# Reading an antibody interface with a DUF1844 protein

Our target was a bacterial protein containing DUF1844, a domain of unknown function. Its site consisted mainly of a helical surface and an adjoining loop.

Here is the target: MSKNEALMDFSNIVLSYAVNATIHLGLTPDPANGQISRDLNRSKDLIDILDVLKTKTQGNLSDDEEKVLSETLSNLKMLYVKAVSPKEDAETKKSPKKDKKATKKD

And here is the starting antibody Fv: VH: QVQLVQSGAEVKKPGASVKVSCKAFGYTFNLYNIHWVRQAPGQGLEWVGWILTFLGIANYAQKFQGRVTMTRDTSISTAYMELSRLRSDDTAVYYCARDDLVIPGGRIWGQGTMVTVSS VL: DIQMTQSPSSVSASVGDRVTIACRASESVSNRLNWYQQRPGKAPQLLIYAADELQSGVPSRFSGSGSGTDFTLTINSLQPEDFATYYCQQTARLPPTFGGGTKLEIK

The predicted pose of the binder on its target:
Amino acid sequence: MSKNEALMDFSNIVLSYAVNATIHLGLTPDPANGQISRDLNRSKDLIDILDVLKTKTQGNLSDDEEKVLSETLSNLKMLYVKAVSPKEDAETKKSPKKDKKATKKD
Amino acid sequence: QVQLVQSGAEVKKPGASVKVSCKAFGYTFNLYNIHWVRQAPGQGLEWVGWILTFLGIANYAQKFQGRVTMTRDTSISTAYMELSRLRSDDTAVYYCARDDLVIPGGRIWGQGTMVTVSS
Amino acid sequence: DIQMTQSPSSVSASVGDRVTIACRASESVSNRLNWYQQRPGKAPQLLIYAADELQSGVPSRFSGSGSGTDFTLTINSLQPEDFATYYCQQTARLPPTFGGGTKLEIK
């Protein structure tokens, strides 16, 4: 299989969605403007799309494709949970009385 | 304990390459980015780049584009920075640092790796 | 790149003094600004993130303020361990640039 065909395969589709999800998690800069920001609703939407893909392709993926999808989805879900759960970062945020004021943007 | 442990000091000649390692302990490596920051003797901090550890995607400061490569091996929780075509002004301490998901930047820092480039 | 300018470049002060350090960005970075302390021969340590949020384990005599382009680190009642170099860093845009540093020296 040529290298150009690999760019259009299922694993590359999964990784494209994963990159987009990491942009909205604030882990990767937005390629349009270099900004580092979060949109947790958008990141959740992208992860949910990958979850649907996992369900709809069950039994129809190669071993490599299944590995890429499962590992990517597992990592993104863990990153999302960490992003929405400030108490999970408590080791680094030792100001418990003031953390509630994080109602600012993001 | 959460910590980052870097490889030892390096002495290189101009034109050579150096590869610095940064091994993570005490946390889930794939859930955080690793930054690389350098500091020339007596100078301030300079951001070199970062790597998104679970996807292996890196972003570099413009001045290092084409000379730096950042990689990782998730099976051993280790990040790498390789700088090629070394010059004497690349002499610096190179730090790795783990960011916090909320804000990019270094919360946990490695001990630093001195890279000396001299004839 | 967003340029970060710190002032002063150095300051002499005594234990118990109140010190302020300024950081100015060449364009707005909202509240996306970190402060670091670096003691001689050591790696930097995070003090403040998001302009005014204290990192876990940092004494309350440290505080940060500002938004947009102008930011201040304040140290109330200096202690002997506070004599170090301080750096600001914007984290709003790639590359996340540092200020030039402010060396705080004992008088």
């Amino acid at each position: 299989m040529s290298k150009n065909e690999a760019l259009m395969d299922f694993s590359n589709i999964v990784l494209s969605y994963a990159v987009n999800a990491t942009i909205h998690l604030g882990l990767t800069p937005d390629p349009a403007n270099g900004q580092i920001s979060r949109d947790l609703n958008r990141s959740k939407d992208l992860i949910d799309i990958l979850d649907v893909l996992k369900t709809k392709t069950q039994g129809n993926l190669s071993d490599d494709e299944e590995k890429v999808l499962s590992e990517t989805l597992s990592n993104l879900k863990m990153l999302y949970v960490k992003a929405v759960s400030p108490k999970e970062d408590a080791e680094t945020k030792k100001s418990p009385k003031k953390d509630k004021k994080a109602t600012k943007k993001d | 304990q959460v910590q980052l442990v870097q490889s030892g000091a390096e002495v290189k000649k101009p034109g050579a390459s150096v590869k610095v390692s940064c091994k993570a302990f005490g946390y889930t490596f794939n859930l955080y980015n690793i930054h690389w920051v350098r500091q020339a003797p007596g100078q301030g901090l300079e951001w070199v780049g970062w790597i998104l550890t679970f996807l292996g995607i890196a972003n570099y400061a413009q001045k290092f584009q084409g000379r730096v490569t950042m990689t990782r091996d998730t099976s051993i929780s280790t990040a790498y920075m390789e700088l090629s075509r070394l010059r004497s002004d690349d002499t610096a301490v190179y730090y790795c640092a783990r960011d916090d998901l909320v804000i990019p930047g270094g919360r946990i820092w490695g001990q630093g790796t001195m890279v000396t480039v001299s004839s | 790149d967003i340029q970060m300018t710190q002032s002063p470049s150095s300051v002499s002060a005594s234990v118990g003094d109140r010190v302020t350090i300024a950081c100015r960005a060449s364009e707005s970075v909202s509240n996306r600004l970190n402060w670091y302390q670096q003691r001689p021969g050591k790696a930097p340590q995070l003090l403040i993130y998001a302009a005014d949020e204290l990192q876990s384990g940092v004494p309350s005599r440290f505080s940060g303020s500002g938004s947009g382009t102008d930011f201040t680190l304040t140290i109330n009642s200096l202690q002997p361990e506070d004599f170090a170099t301080y750096y600001c860093q914007q984290t709003a845009r790639l590359p996340p640039t540092f200020g030039g540093g402010t060396k705080l020296e004992i008088k």

Every structure and binding effect you will meet was computed rather than measured, so however believable, each remains a prediction. I'll mark the antibody's heavy and light chains H: and L:, numbering each sequentially, and leave target residues unprefixed. Each mutant was compared with the parent sequence, meaning the best design up to that point.

## 1. H:L55Y and H:R98H

We began with H:L55Y and H:R98H. The leucine, in CDR-H2, rested on A18 and V19, while the arginine had no stable target partner. The result was a large predicted loss, with no reliable binding pose. Tyrosine may have crowded the helix, but either replacement could have been responsible.

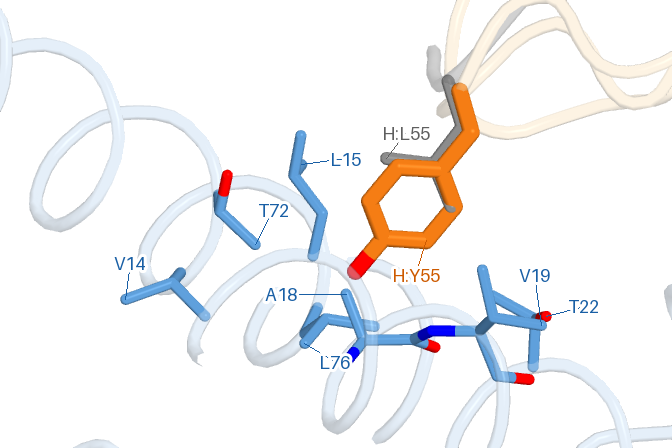
H:L55Y is overlaid on the parent's pose near A18 and V19, with the old side chain gray, the new one orange and target residues blue. The close-ups each come from a single predicted structure, whose polar contacts are dashed; a bond that most other predictions lack is treated as absent in the text.

## 2. H:L101W and L:R93E

H:L101W enlarged a CDR-H3 leucine lying against L27, L79 and K82, and L:R93E reversed a CDR-L3 charge beside G34. Predicted binding was far weaker. The antibody could not be placed confidently, so contacts could not separate the effects of bulk and charge.

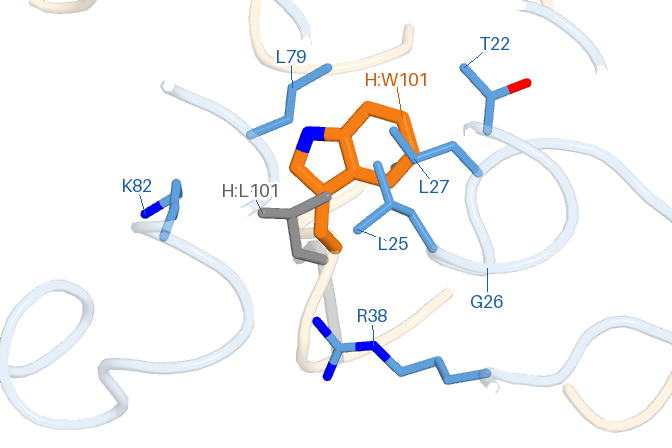
H:L101W is overlaid on the parent's pose near L27, L79 and K82.

## 3. H:L31V

H:L31V shortened a CDR-H1 side chain that touched M78 and L79. This alone was predicted to diminish binding sharply, and no convincing pose emerged. Valine, shorter and branched nearer the backbone, probably fitted that hydrophobic patch poorly.

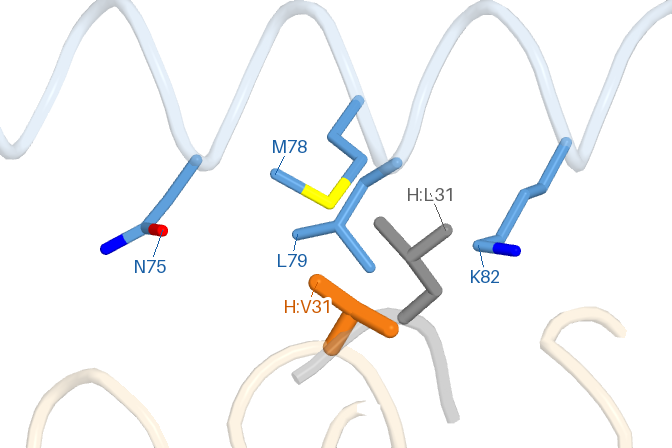
H:L31V appears beside M78, L79 and K82.

## 4. H:L101W and H:R107H

H:L101W returned, now with H:R107H in the same loop. The leucine had contacted L27, L79 and K82, and the arginine T92. Predicted binding was essentially unchanged, so the parent sequence stayed.

In a shifted pose, tryptophan reached L25, L27, R38 and A83, but histidine found no steady partner and H:Y32 lost its hydrogen bond to K82. Tryptophan could evidently be accommodated, which cast suspicion on L:R93E in mutant 2.

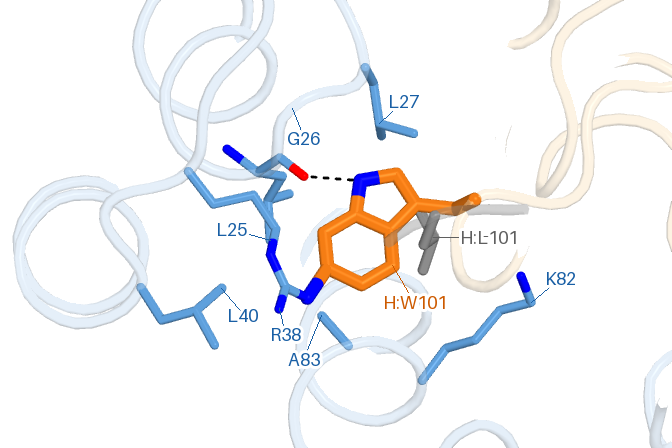
H:L101W is shown among L25, L27, R38 and A83.

## 5. H:F54W and L:Y49R

H:F54W enlarged a CDR-H2 ring seated among T22, T72, N75, L76 and L79, while L:Y49R changed a framework residue without lasting target contact. The pair was predicted to boost binding and became the parent sequence.

The pose moved, and tryptophan added A18 to the ring's contacts as H:L55 released A18 and V19. L:R49 lay against K87 despite their like charges. Broader coverage of the helices may have helped, though neither replacement was tested alone.

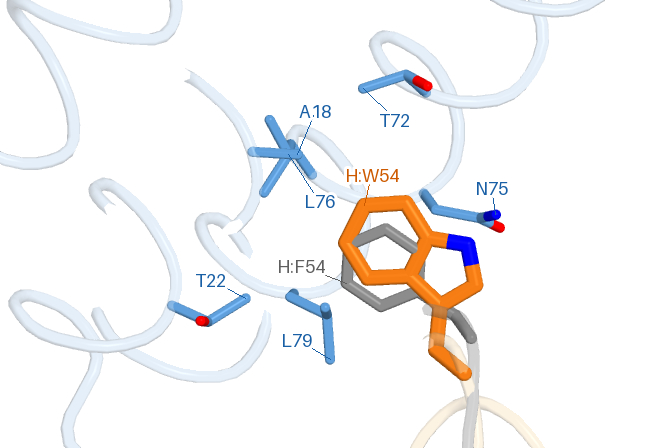
H:F54W is surrounded by A18, T22, T72, N75, L76 and L79.

## 6. H:I57V and L:D52P

H:I57V trimmed a CDR-H2 residue touching V19, and L:D52P put proline at a CDR-L2 position then lacking a steady partner. Together they were expected to hurt badly. The pose shifted, with neither new residue holding the target. Lost packing or a backbone constrained by proline could have explained it.

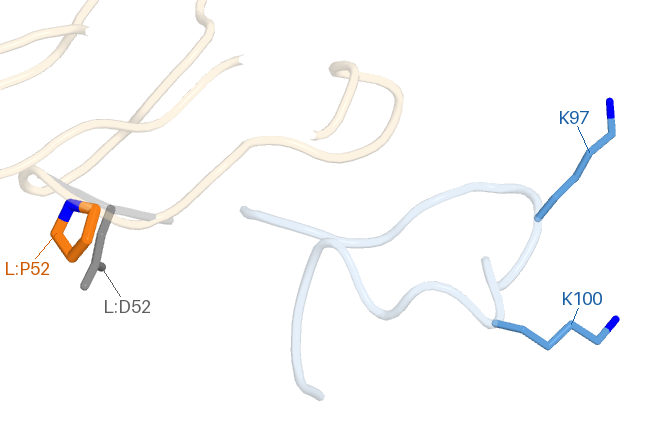
L:D52P is shown with K97 and K100.

## 7. H:V102T

H:V102T gave a hydroxyl to a CDR-H3 position that only grazed R38. Predicted binding held level, and the replacement was not kept. Threonine settled against R38 and L:R49 was no longer near K87, apparently without net benefit.

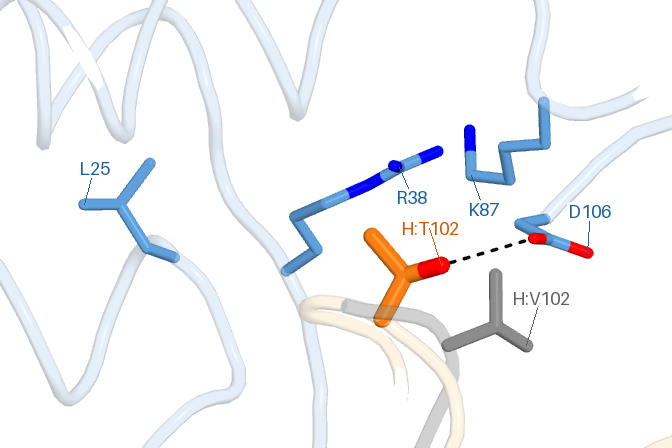
H:V102T appears near L25 and R38.

## 8. H:W50Y

What about exchanging one aromatic for another? H:W50Y replaced the CDR-H2 tryptophan spanning T28, P29 and I36. A large predicted loss followed, leaving no trustworthy pose. Tyrosine's smaller ring plausibly covered too little of the target loop.

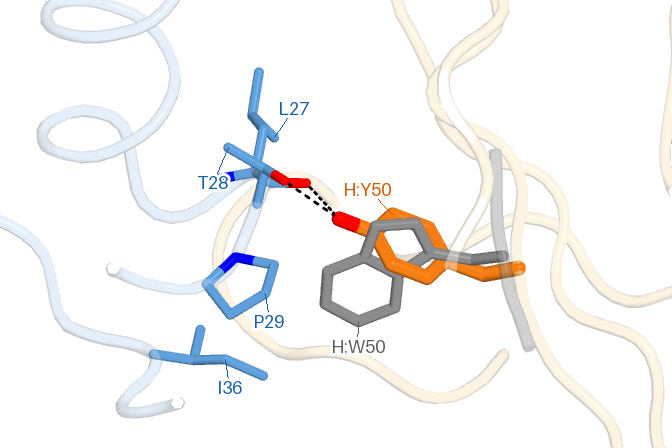
H:W50Y faces L27, T28, P29 and I36.

## 9. L:A92W and L:R93V

Next came L:A92W and L:R93V in CDR-L3. Alanine shared a backbone hydrogen bond with I36, and arginine brushed N33 through I36. The pair was expected to reduce affinity.

Yet that bond survived in the altered pose, both new residues touched Q35, and valine also met G34. The contacts did not explain the loss; notice that added packing was no guarantee of improvement.

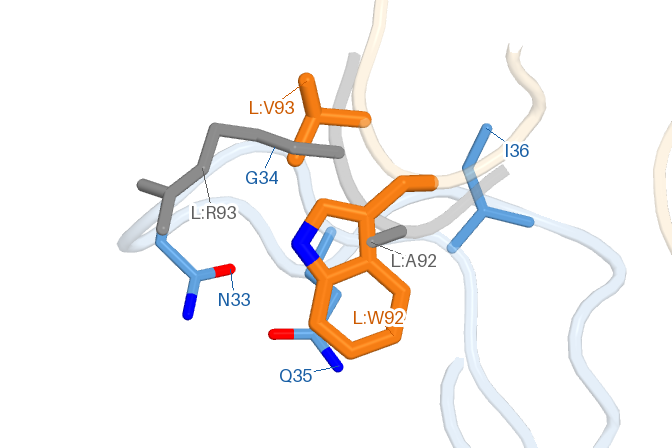
L:A92W and L:R93V lie alongside N33, G34, Q35 and I36.

## 10. H:L101G and H:V102T

H:L101G removed a side chain now resting on K82 and A83, while H:V102T again replaced the valine skimming R38. Predicted binding was stronger, and both entered the parent sequence.

Glycine made little contact, but threonine hydrogen-bonded to R38, H:P104 met I36, and L:D52 formed a salt bridge with K94. Since threonine alone had been neutral, glycine probably mattered, by itself or in combination, perhaps by letting CDR-H3 settle differently.

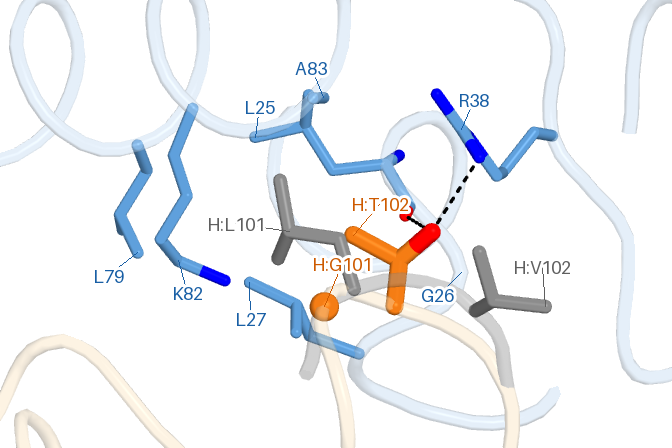
H:L101G and H:V102T are shown with L27, R38, K82 and A83.

## 11. H:L31I

H:L31I changed the shape, but not the size, of the leucine against M78 and L79. This was predicted to diminish binding. Isoleucine retained those neighbors and engaged K82, including through a backbone hydrogen bond, but H:T102 lost its bond to R38. Taken with valine's result, this suggested that branching near the backbone suited the position poorly.

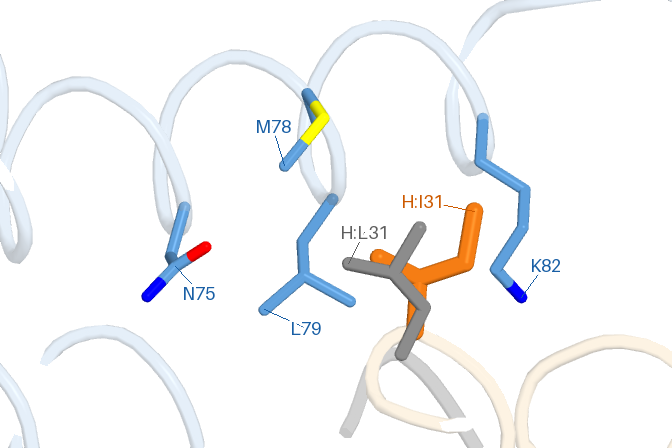
H:L31I sits beside M78, L79 and K82.

## 12. H:R107Y and L:N31H

H:R107Y removed a positive charge near K87, and L:N31H altered a CDR-L1 residue with no regular target contact. Predicted binding was much weaker.

Neither new residue engaged the target steadily. As the pose shifted, H:I103 gained G26 and I36, but H:T102 left R38 and H:W50 lost a hydrogen bond to the L27 backbone. That rearrangement may have outweighed any relief of repulsion.

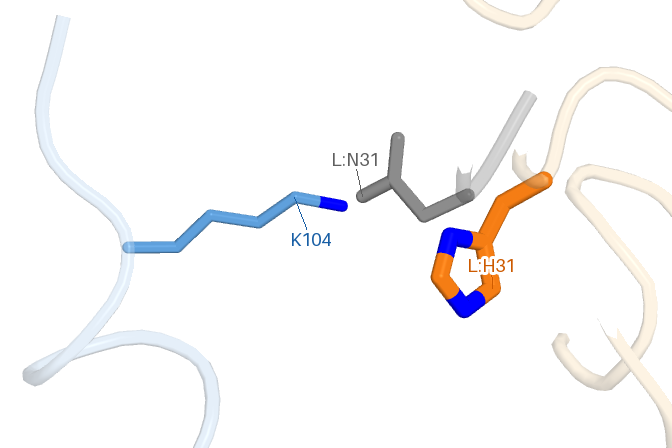
L:N31H is shown with K104.

## 13. H:W54F and H:T102L

H:W54F restored the smaller ring where tryptophan covered A18, T22, T72, N75, L76 and L79. Alongside it, H:T102L removed the hydroxyl from the residue bonded to R38. The combination was expected to hurt.

The pose changed, phenylalanine gave up A18, and H:L55 regained A18 and V19. H:L102 had no steady contact, perhaps because leucine suited the charged R38 poorly, although the two effects were not separated.

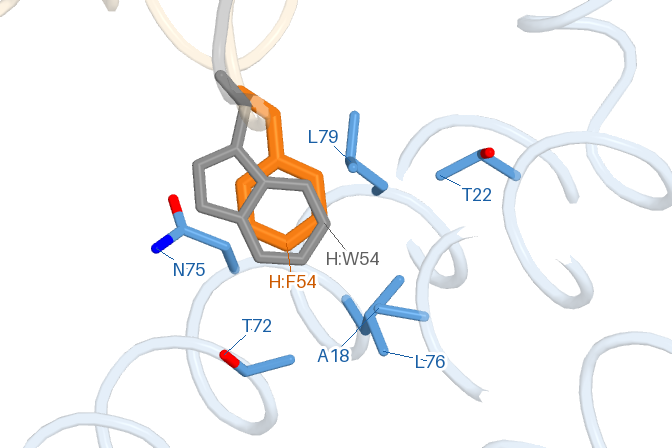
H:W54F appears among A18, T22, N75, L76 and L79.

## 14. H:L52P and H:W54P

H:L52P and H:W54P both fell in CDR-H2, where leucine touched T22 and L27 and tryptophan covered the helical patch around L76. The predicted loss was large, and no dependable pose remained. Two prolines likely removed hydrophobic coverage while distorting the loop.

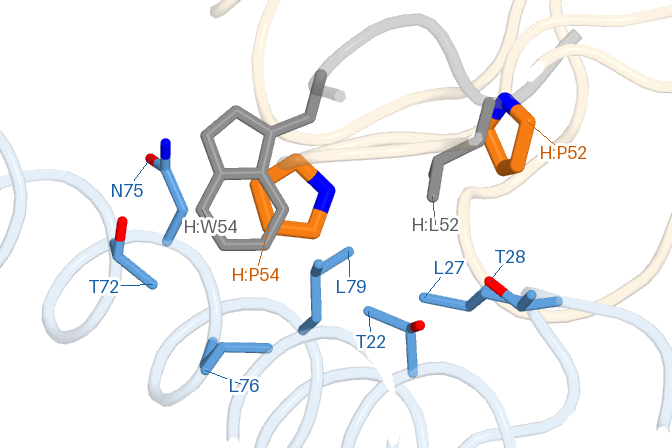
H:L52P and H:W54P are shown with T22, L27, L76 and L79.

## 15. L:R32K

L:R32K preserved the charge of a CDR-L1 residue leaning on S37. It made no appreciable difference to predicted binding and was not adopted. Lysine hydrogen-bonded to the I36 backbone, and CDR-L2 gained bonds to K93 and S95, but H:T102 lost its bond to R38. Those changes may have balanced out.

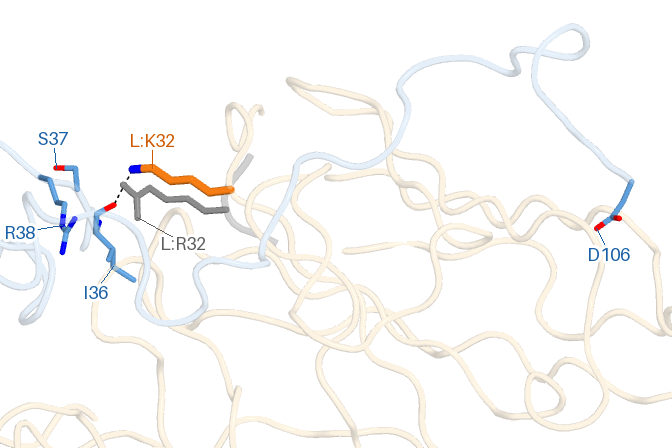
L:R32K lies near I36, S37 and R38.

## 16. L:P96L

L:P96L replaced a CDR-L3 proline that had no consistent contact with the target. It was expected to enhance affinity and joined the parent sequence.

Leucine itself only brushed I36. Elsewhere, L:L94 gained I36, L:R93 gained Q35 and H:I57 gained T28. Meanwhile H:W54 left A18, and the hydrogen bonds from H:W50 to L27 and H:T102 to R38 disappeared. The benefit was probably indirect, through better seating against the target loop.

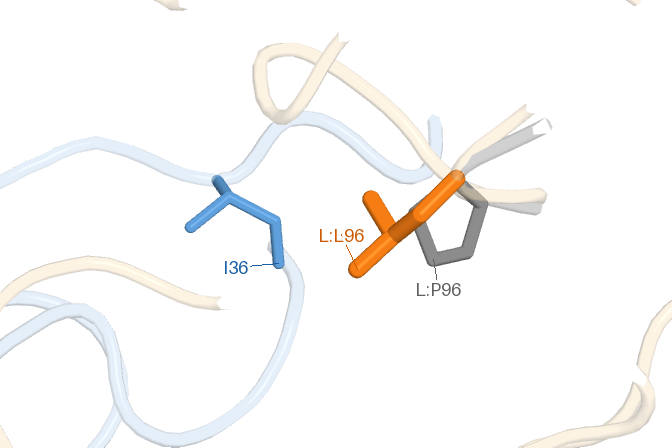
L:P96L is shown beside I36.

## 17. H:W54F and L:R32K

H:W54F was now paired with L:R32K. Tryptophan contacted T22, T72, N75, L76 and L79, while arginine hydrogen-bonded to the I36 backbone. Predicted affinity was about the same, and the parent sequence stood. Both replacements reproduced those contacts, suggesting that phenylalanine and lysine were adequate substitutes in this setting.

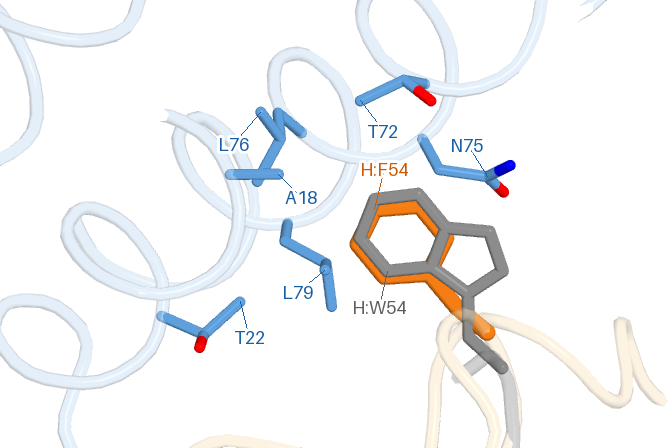
H:W54F faces T22, T72, N75, L76 and L79.

## 18. L:R49Y and L:L94I

L:R49Y reverted a framework arginine that scarcely reached T92. L:L94I changed a leucine touching P29 and I36 and sharing a backbone hydrogen bond with G34. There was no clear predicted gain or loss, so neither was kept.

In a shifted pose, tyrosine had no steady partner, while isoleucine preserved the P29 contact and the G34 bond. Arginine therefore seemed dispensable here.

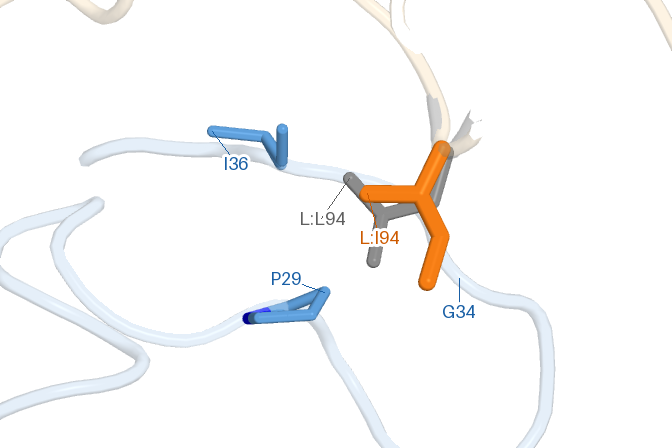
L:L94I appears near P29, G34 and I36, with the parent overlaid on the new pose.

## What the predictions favored

The best design was mutant 16, carrying H:F54W, H:L101G, H:V102T, L:Y49R and L:P96L. Its predicted binding was far stronger than the starting antibody's, and its interface was modelled with confidence.

Here is its sequence: VH: QVQLVQSGAEVKKPGASVKVSCKAFGYTFNLYNIHWVRQAPGQGLEWVGWILTWLGIANYAQKFQGRVTMTRDTSISTAYMELSRLRSDDTAVYYCARDDGTIPGGRIWGQGTMVTVSS VL: DIQMTQSPSSVSASVGDRVTIACRASESVSNRLNWYQQRPGKAPQLLIRAADELQSGVPSRFSGSGSGTDFTLTINSLQPEDFATYYCQQTARLPLTFGGGTKLEIK

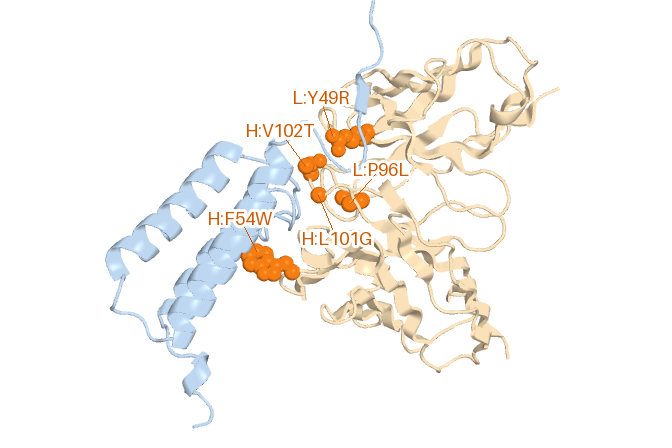
The whole complex shows the target in pale blue, the antibody in pale orange and the side chains that differ from the start as orange spheres.

So what did this target want? On the helices, the predictions favored leucine at H:31 beside L79 and an aromatic at H:54, where phenylalanine could sometimes match tryptophan. H:L52 covered T22 and L27, while H:Y32 and the H:D100 backbone hydrogen-bonded to K82.

On the loop, they favored the broad H:W50 ring across L27, T28, P29 and I36, and a branched hydrophobic residue at L:94. Hydrogen bonds to the target backbone came from H:N33, L:R32, L:A92 and L:L94. Glycine at H:101 paired with threonine at H:102, and leucine at L:96, seemed to help the surrounding residues fit.

The predictions argued against valine or isoleucine at H:31 and tyrosine at H:50. Less certainly, because these came in paired replacements, they also disfavored prolines in CDR-H2 or at L:52, tyrosine at H:55 or H:107, and a negative charge at L:93.